# Antibody mutations against a bacterial HNH nuclease domain-containing protein

The target is a bacterial HNH nuclease domain-containing protein: MRRFFSQRQRLIIYAKSKGKCQLCGTNLKGDFHADHIVPASRGGQTVIQNGQALCPNCNLRKAAND

Starting antibody Fv, with heavy (HC) and light (LC) chains each numbered sequentially: VH: QVQLVQSGAEVKKPGASVKVSCKASGYTSTYLEMHWVRQAPGQGLEWMGYIYLEYGYAKYAQNFQDRVTMTRDTSISTAYMELSRLRSDDTAVYYCARGGDSFTEPRGFYWGQGTTVTVSS VL: DIVMSQSPSSLSASVGDRVTITCKSSQSLYESIINIDFLAWYQQKPGKSPKLLIYWANKLQSGVPDRFSGSGSGTDFTLTISSLQPEDFATYYCQQSYDDYTFGQGTKLEIK

Backbone model:
Amino acid sequence: MRRFFSQRQRLIIYAKSKGKCQLCGTNLKGDFHADHIVPASRGGQTVIQNGQALCPNCNLRKAAND
Amino acid sequence: QVQLVQSGAEVKKPGASVKVSCKASGYTSTYLEMHWVRQAPGQGLEWMGYIYLEYGYAKYAQNFQDRVTMTRDTSISTAYMELSRLRSDDTAVYYCARGGDSFTEPRGFYWGQGTTVTVSS
Amino acid sequence: DIVMSQSPSSLSASVGDRVTITCKSSQSLYESIINIDFLAWYQQKPGKSPKLLIYWANKLQSGVPDRFSGSGSGTDFTLTISSLQPEDFATYYCQQSYDDYTFGQGTKLEIK
Repeated sequence: MRRFFSQRQRLIIYAKSKGKCQLCGTNLKGDFHADHIVPASRGGQTVIQNGQALCPNCNLRKAAND
Repeated sequence: QVQLVQSGAEVKKPGASVKVSCKASGYTSTYLEMHWVRQAPGQGLEWMGYIYLEYGYAKYAQNFQDRVTMTRDTSISTAYMELSRLRSDDTAVYYCARGGDSFTEPRGFYWGQGTTVTVSS
Repeated sequence: DIVMSQSPSSLSASVGDRVTITCKSSQSLYESIINIDFLAWYQQKPGKSPKLLIYWANKLQSGVPDRFSGSGSGTDFTLTISSLQPEDFATYYCQQSYDDYTFGQGTKLEIK
């Protein structure tokens, strides 16, 4: 099973976020992270519906709590 | 500004393995796919797979899945492609390739200079 | 998995000619959510690495002459060179990036 979003999937996730971090609302830059809402380690599938766009800071914070 | 520099030409015998390196510079993004593409003499381009440099996750094209290994060393921004059990029809130029720095507007590949691998007895 | 077919396999043309090369995919490359076709065109000269010409079917890469253009959507795509120049002698490849990556077999363009 794919554990990382493809470049196409990442672009779709970014577009659905309207260019904003889905945890803190800051405007995203090119270094945004396509993150699993339900982590892959807990059975989250690598599908658009389980993807969210995060800024680097929110990504690090979520990774520490997953 | 984007630069990919590959290791030098290799001559190998059938049954051996080859490991080609690709050093990346000019990128500031931590999310990078490094792709490998080969081209046999007089033939077209054949995608072999990619590796995410930060995480080390690799995905291989089906035709190469049992013979190719892609790795990386993030401390020197270098990706590696190793092809095992070489045959004469593995003779080709092997390219590394990656997208530009902006992930929100991914464009086509930026290519290394190519590495010629010759497999002969 | 997605098969890319180019036509023609080769052609000869004169300087100043309008040239078209076609590329057909076995599946749609169009993503409606973002209105993008995941197709690129590359030029490759003998002994050189491929060079990106067109991305997302119709976007001209920076530094590429505007005599090159891309069109089409879904499964059918065209690369056009509006006025052929001597430096356009090359092989041209289409590439899909919708699901993994595959290339067309190439079109060799020879200048008369």

Every structure and binding verdict here is computed rather than measured.

## Around target Phe4 and Gln7

Q: HC Glu33 hydrogen-bonds to target Gln7, HC Tyr52 contacts target Phe4 and the Phe5 backbone, and LC Phe38 rests on target Arg8 and Leu11. Is HC Glu33Leu/HC Tyr52Leu/LC Phe38Gln predicted to be beneficial, detrimental or neutral?

A: Strongly detrimental, so the starting design remains the current lead. No reliable pose emerges, perhaps because hydrogen bonds and aromatic packing are removed together.

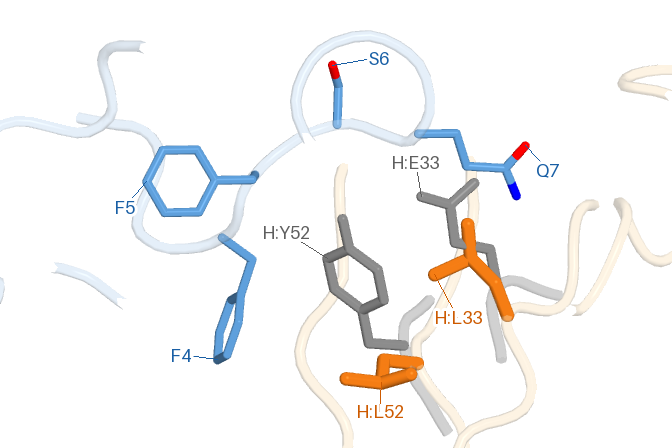
HC Tyr52Leu/Glu33Leu is overlaid on the starting pose near target Phe4 and Gln7, with old side chains gray, new ones orange and target residues blue. Only one of the repeated predictions is pictured each time, with dashes for its possible hydrogen bonds; the text follows the consensus of the predictions, so the two can differ.

Q: HC Tyr57 touches target Phe4, LC Ile34 touches target Leu11 and Ile12, and LC Asp100 forms a salt bridge with target Arg2. What is the predicted consequence of HC Tyr57Leu/LC Ile34Tyr/LC Asp100Asn?

A: Greatly reduced binding, with no dependable pose. Asparagine cannot keep the salt bridge, and tyrosine may crowd the target helix.

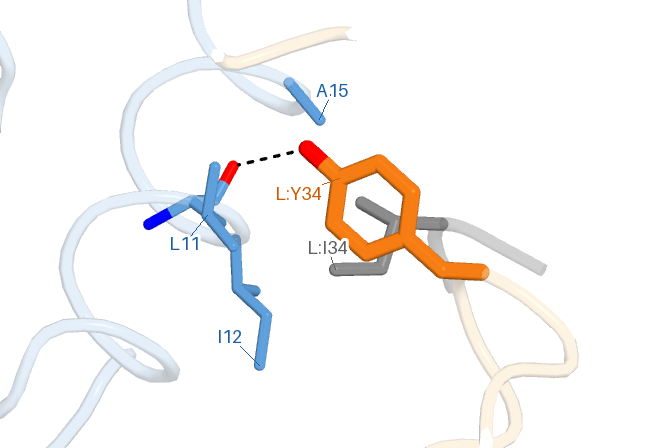
LC Ile34Tyr is shown beside target Leu11, Ile12 and Ala15.

Q: HC Ala58 in CDR-H2 and HC Thr104 and Phe109 in CDR-H3 make no steady target contact. Does HC Ala58Pro/Thr104Arg/Phe109Glu cost any predicted binding?

A: No, predicted binding improves, and this mutant becomes the current lead. HC Arg104 packs against and hydrogen-bonds to target Tyr14, HC Pro58 grazes target Phe4, and HC Glu109 makes no steady contact. HC Tyr50 gains target Phe4, while the CDR-H3 backbone replaces HC Glu33 in bonding to target Gln7. Arginine's reach may help, but its contribution is not isolated.

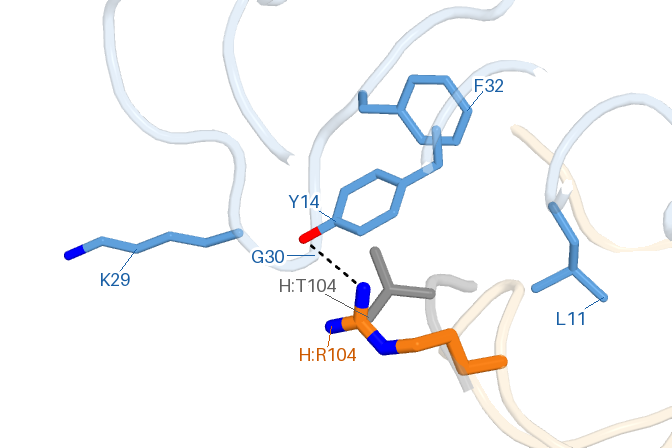
HC Thr104Arg is shown with target Leu11, Tyr14 and Phe32.

Q: HC Glu33 in CDR-H1 now only brushes target Gln7, and HC Leu32 and Gly108 lack steady contacts. Which predicted label fits HC Leu32Val/Glu33Phe/Gly108Ile: beneficial, detrimental or neutral?

A: Strongly beneficial, and all three mutations join the current lead. HC Phe33 lies against target Phe4, Gln7 and Arg10. HC Pro106 gains target Gln7 and Leu11, HC Phe103 trades target Leu11 for Lys29, and the backbone bonds to target Gln7 disappear. The new ring may improve packing, though HC Val32 and Ile108, without steady contacts themselves, could help by shaping the loops.

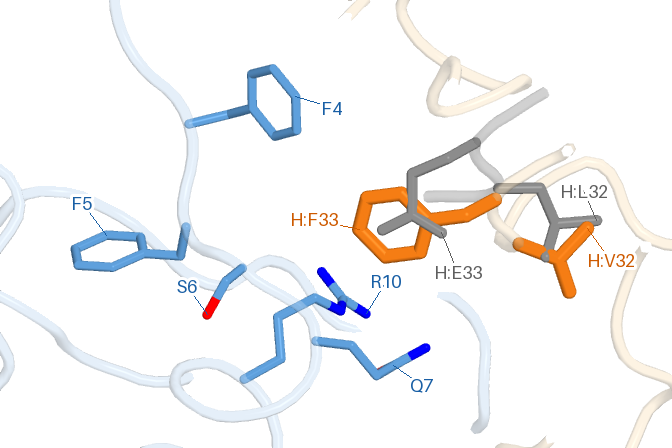
HC Glu33Phe/Leu32Val is shown near target Phe4, Gln7 and Arg10.

## The HC loops and the target's Lys29–Phe32 loop

Q: HC Tyr31 covers target Gly30 and Asp31, while HC Phe103 meets target Tyr14, Lys29, Gly30 and Phe32. LC Glu31 pairs with target Arg8 and touches Ile12. How is HC Tyr31Gly/HC Phe103Val/LC Glu31Lys expected to affect binding?

A: Predicted binding falls sharply, and the pose is uncertain. Plausibly, losing both rings weakens packing while lysine repels target Arg8.

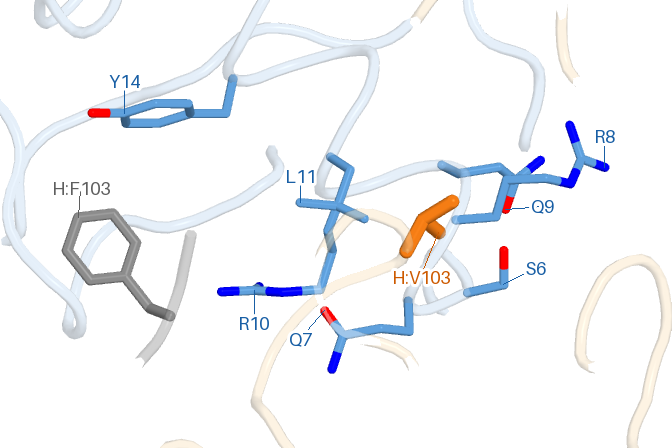
HC Phe103Val is overlaid on the current lead's pose, with target Gln7, Arg10, Leu11 and Tyr14.

Q: HC Phe33 touches target Phe4, Gln7 and Arg10, HC Arg104 touches target Tyr14, and HC Ser102 has no steady partner. Does HC Phe33Glu/Ser102Pro/Arg104Thr cost anything?

A: Yes, predicted binding drops. HC Glu33 keeps only target Gln7, HC Thr104 loses contact, and HC Pro102 meets target Gly30. HC Pro106 also leaves target Leu11, suggesting that the added proline may reshape CDR-H3.

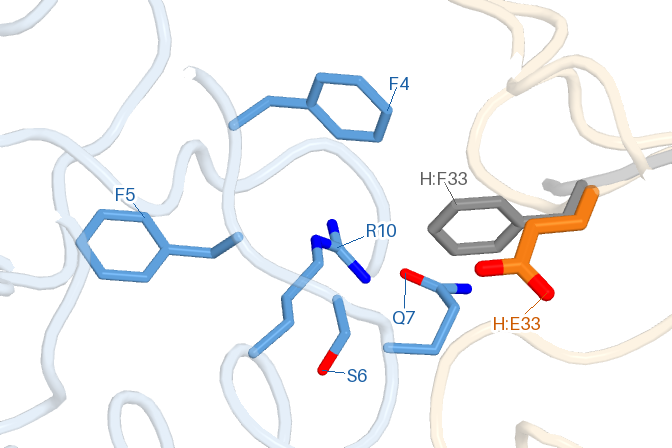
HC Phe33Glu is shown near target Phe4, Gln7 and Arg10.

Q: HC Tyr31 and Phe103 flank target Gly30, and HC Tyr52 now only skims target Phe4 and Arg10. Is HC Tyr31Arg/Tyr52Glu/Phe103Asn predicted to be beneficial, detrimental or neutral?

A: Strongly detrimental. HC Arg31 forms a salt bridge with target Asp31, HC Asn103 hydrogen-bonds to the backbone of target Gly30 and Phe32, and HC Glu52 stays peripheral. Polar groups must shed water to pair, so these bonds may not repay the lost aromatic packing.

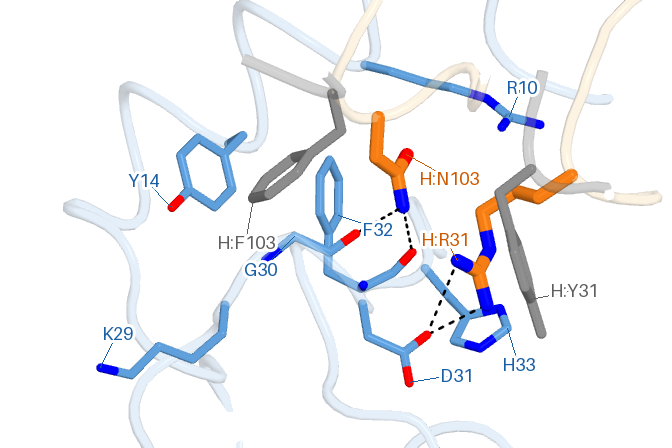
HC Phe103Asn/Tyr31Arg is shown with target Gly30, Asp31 and Phe32.

Q: HC Tyr50 rests on target Phe4, which HC Tyr52 skims, and LC Phe38 spans target Arg8 and Leu11. What follows from HC Tyr50Leu/HC Tyr52Trp/LC Phe38Asp?

A: Much weaker predicted binding. HC Leu50 retains target Phe4, and HC Trp52 presses on target Phe4 and Arg10. LC Asp38 keeps only target Arg8, while LC Ile34 and Trp56 pick up target Leu11. The contacts do not explain the loss, though partly burying aspartate could be costly.

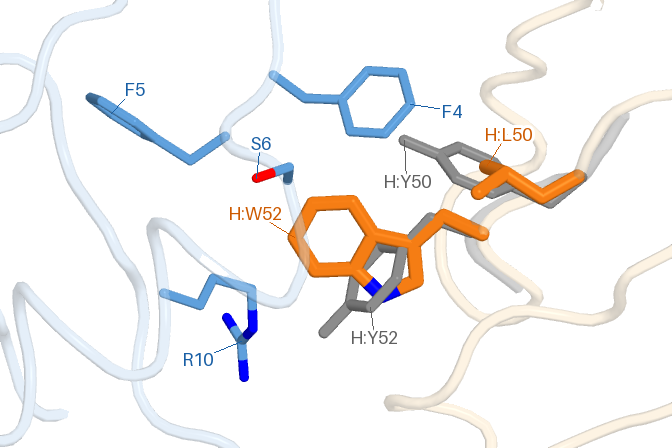
HC Tyr52Trp/Tyr50Leu is shown beside target Phe4 and Arg10.

Q: HC Tyr31 covers target Gly30 and Asp31, LC Ile34 touches target Ile12, and LC Asn58 has no steady contact. Is there a cost to HC Tyr31Asn/LC Ile34Val/LC Asn58Asp?

A: Yes, modelled binding weakens. HC Asn31 hydrogen-bonds to target Arg10 and the Phe32 backbone, LC Val34 retains target Ile12, and LC Asp58 remains unengaged. Losing the ring may matter, as may a new close approach between positively charged HC Lys59 and target Arg2.

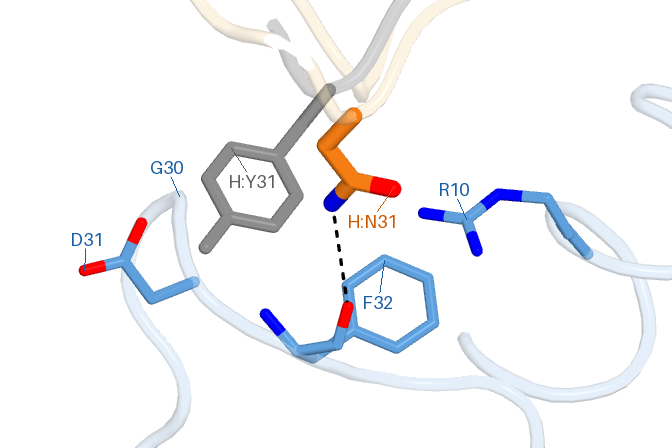
HC Tyr31Asn is shown with target Arg10, Gly30, Asp31 and Phe32.

## CDR-H2 and the LC loops

Q: HC Tyr52 grazes target Phe4 and Arg10, HC Arg104 lies on target Tyr14, and LC Ser97 brushes target Arg8. Which predicted label suits HC Tyr52Arg/HC Arg104Leu/LC Ser97His?

A: Strongly detrimental. HC Leu104 contacts target Leu11 and Tyr14, but LC His97 has no steady partner and HC Phe33 loses target Phe4. HC Arg52 sits near target Arg10, so repulsion may contribute.

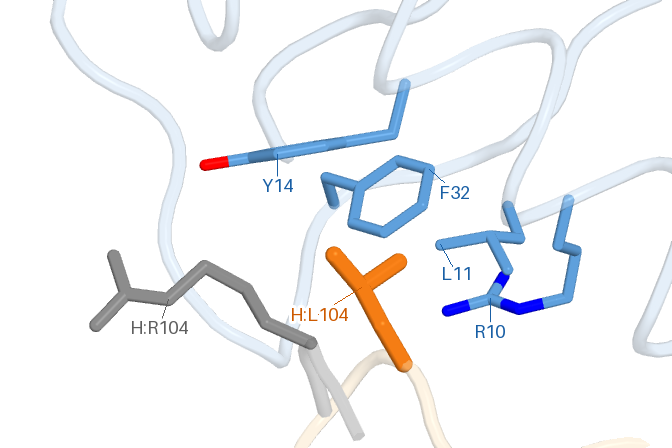
HC Arg104Leu is shown beside target Leu11 and Tyr14.

Q: HC Tyr52 skims target Phe4 and Arg10, HC Phe103 bridges target Tyr14 and the Lys29–Phe32 loop, and LC Phe38 covers target Arg8 and Leu11. What does HC Tyr52Ala/HC Phe103Trp/LC Phe38Tyr do?

A: It greatly reduces predicted binding. HC Trp103 keeps the same partners, but HC Ala52 loses contact, LC Tyr38 loses target Leu11, and HC Tyr31 loses target Gly30. The larger rings may fit poorly, or HC Tyr52 may matter more than its contacts suggest.

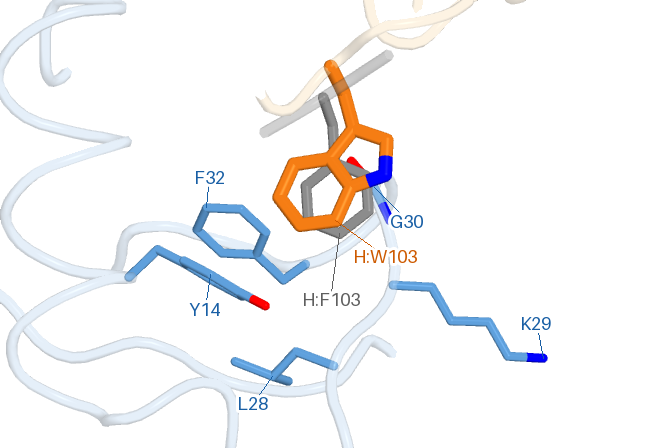
HC Phe103Trp is shown with target Tyr14, Lys29, Gly30 and Phe32.

Q: HC Tyr57 touches target Arg2 and Phe4, HC Arg104 target Tyr14, and LC Phe38 target Arg8 and Leu11. Does HC Tyr57Pro/HC Arg104Ser/LC Phe38Leu carry a cost?

A: Yes, a large loss of predicted binding. HC Pro57 keeps only target Phe4, LC Leu38 keeps only target Arg8, and HC Ser104 disengages. The pose shifts, and new CDR-H1 hydrogen bonds to target Arg10 and Asp31 apparently cannot replace the lost packing.

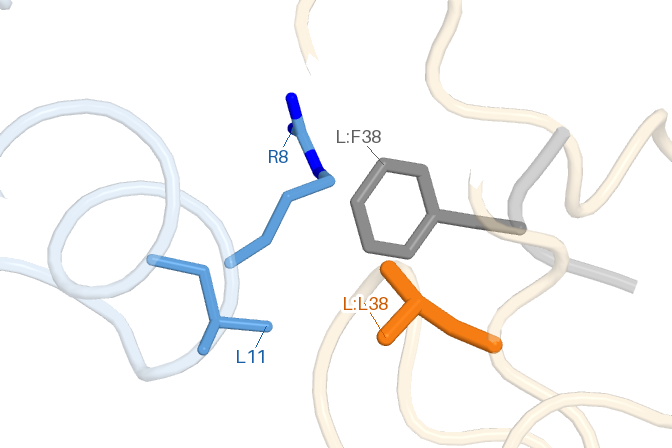
LC Phe38Leu is shown beside target Arg8 and Leu11.

Q: HC Tyr52 brushes target Phe4 and Arg10, and LC Trp56 grazes target Leu11. LC Tyr98 holds target Arg8 through packing and a backbone hydrogen bond. Is HC Tyr52Arg/LC Trp56Tyr/LC Tyr98Thr predicted to be beneficial, detrimental or neutral?

A: Detrimental. LC Thr98 keeps the bond but loses the packing, and LC Tyr56 stays marginal. HC Arg52 meets target Phe4, which HC Phe33 loses, and again approaches target Arg10. Repulsion and reduced packing are both plausible causes.

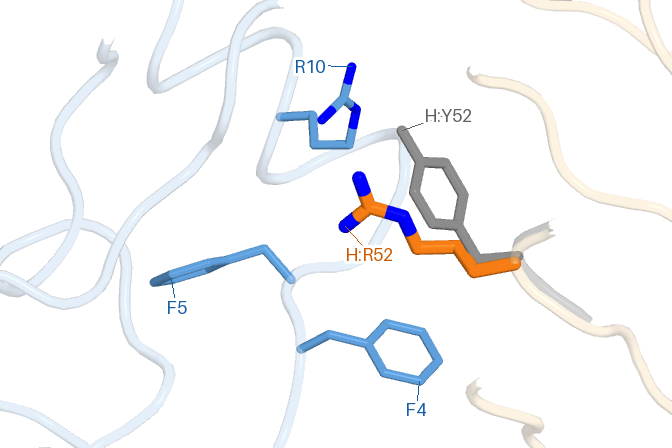
HC Tyr52Arg is shown near target Phe4, Phe5 and Arg10.

Q: HC Tyr57 covers target Arg2 and Phe4, while LC Glu31 and Phe38 engage target Arg8 and the helix around it. What is expected from HC Tyr57Val/LC Glu31Gln/LC Phe38Asp?

A: Greatly reduced predicted binding, without a trustworthy pose. Removing two rings and the glutamate's charge probably loosens both chains' hold.

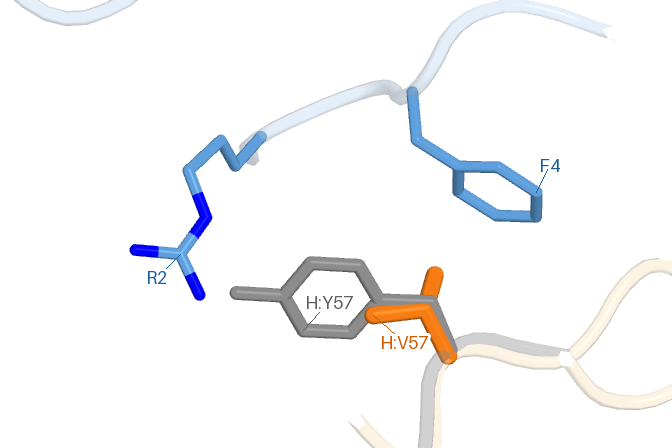
HC Tyr57Val is overlaid on the current lead's pose beside target Arg2 and Phe4.

## CDR-H3 and the target helix

Q: HC Phe33 contacts target Phe4, Gln7 and Arg10, HC Tyr55 hydrogen-bonds to target His33, and HC Arg104 meets target Tyr14. Does HC Phe33Glu/Tyr55Glu/Arg104Thr cost anything?

A: No, predicted binding roughly holds, and the current lead is kept. HC Glu33 touches target Gln7 and bonds to its backbone, HC Glu55 grazes target His33, and HC Thr104 retains target Tyr14. The weaker HC Phe33Glu/Ser102Pro/Arg104Thr mutant shares two of these mutations, suggesting that proline hurts there or HC Glu55 compensates here.

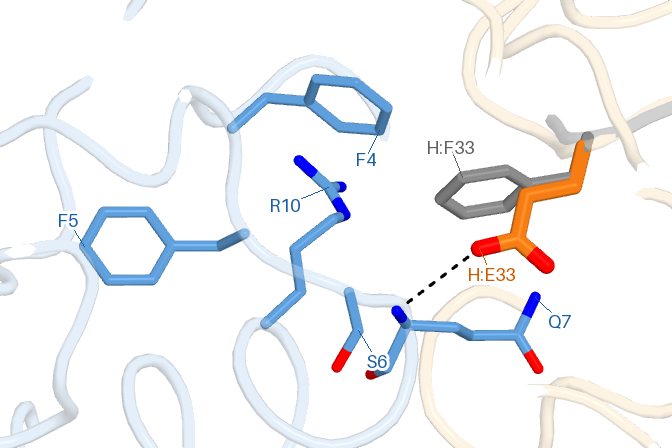
HC Phe33Glu is shown with target Phe4, Gln7 and Arg10.

Q: HC Pro58 brushes target Phe4, HC Phe103 meets target Tyr14 and the Lys29–Phe32 loop, and LC Tyr98 holds target Arg8. Which predicted label fits HC Pro58Gly/HC Phe103Thr/LC Tyr98Gln?

A: Strongly detrimental. LC Gln98 still engages target Arg8, but HC Thr103 only skims target Leu11 and Gly30. HC Gly58 has no steady contact, and HC Phe33 and Tyr50 both leave target Phe4. Thinner packing at both patches is a likely cause.

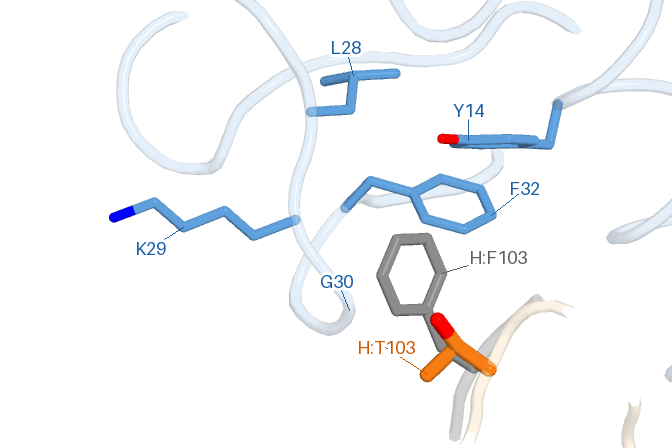
HC Phe103Thr is shown with target Tyr14, Gly30 and Phe32.

Q: HC Pro106 sits against target Gln7 and Leu11, LC Glu31 forms a salt bridge with target Arg8, and LC Tyr98 lies along that arginine. What is the consequence of HC Pro106Tyr/LC Glu31Met/LC Tyr98Trp?

A: Far weaker predicted binding, with no reliable pose. Methionine cannot supply the salt bridge, and the bulkier rings may crowd the helix.

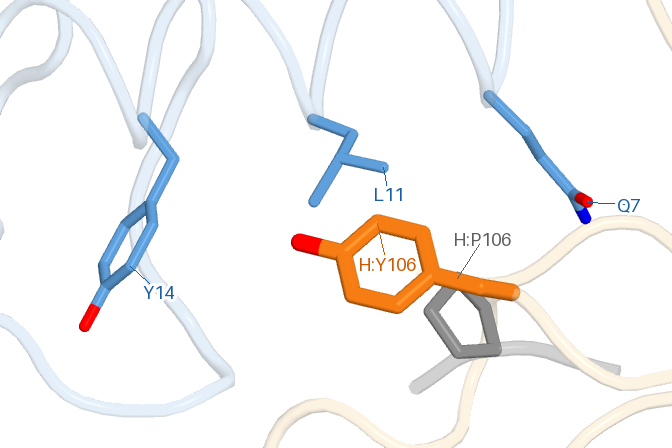
HC Pro106Tyr is shown near target Gln7, Leu11 and Tyr14.

## The whole interface

The best design carries HC Leu32Val/Glu33Phe/Ala58Pro/Thr104Arg/Gly108Ile/Phe109Glu, has a confidently modelled interface, and is predicted to bind far better than the start: VH: QVQLVQSGAEVKKPGASVKVSCKASGYTSTYVFMHWVRQAPGQGLEWMGYIYLEYGYPKYAQNFQDRVTMTRDTSISTAYMELSRLRSDDTAVYYCARGGDSFREPRIEYWGQGTTVTVSS VL: DIVMSQSPSSLSASVGDRVTITCKSSQSLYESIINIDFLAWYQQKPGKSPKLLIYWANKLQSGVPDRFSGSGSGTDFTLTISSLQPEDFATYYCQQSYDDYTFGQGTKLEIK

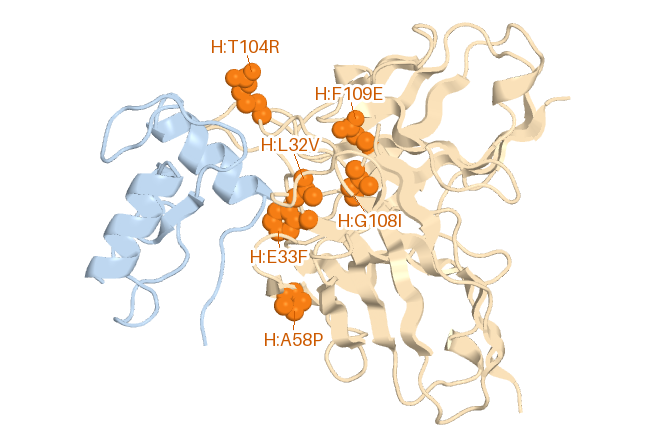
The final complex shows the target in pale blue, the binder in pale orange and the mutated side chains as orange spheres.

Because mutations always come in groups, each position's preference is an inference. Along the target helix, the predictions favor acidic LC Glu31 and aromatic LC Phe38 and Tyr98 around target Arg8, with nonpolar LC Ile33, LC Ile34 and HC Pro106 covering the patch at target Leu11 and Ile12. They favor HC Phe103 and Tyr31 against the target's Lys29–Phe32 loop, and HC Tyr50, Tyr57 and the lightly touching Tyr52 around target Phe4. HC Phe33 and Arg104 accompany the gains but appear replaceable in at least one combination.

The predictions argue against removing the salt bridge to target Arg8, placing positive charge at HC position 52 near target Arg10, and resizing HC Phe103 or LC Phe38. They also disfavor trading those two rings for polar groups, even when new hydrogen bonds form.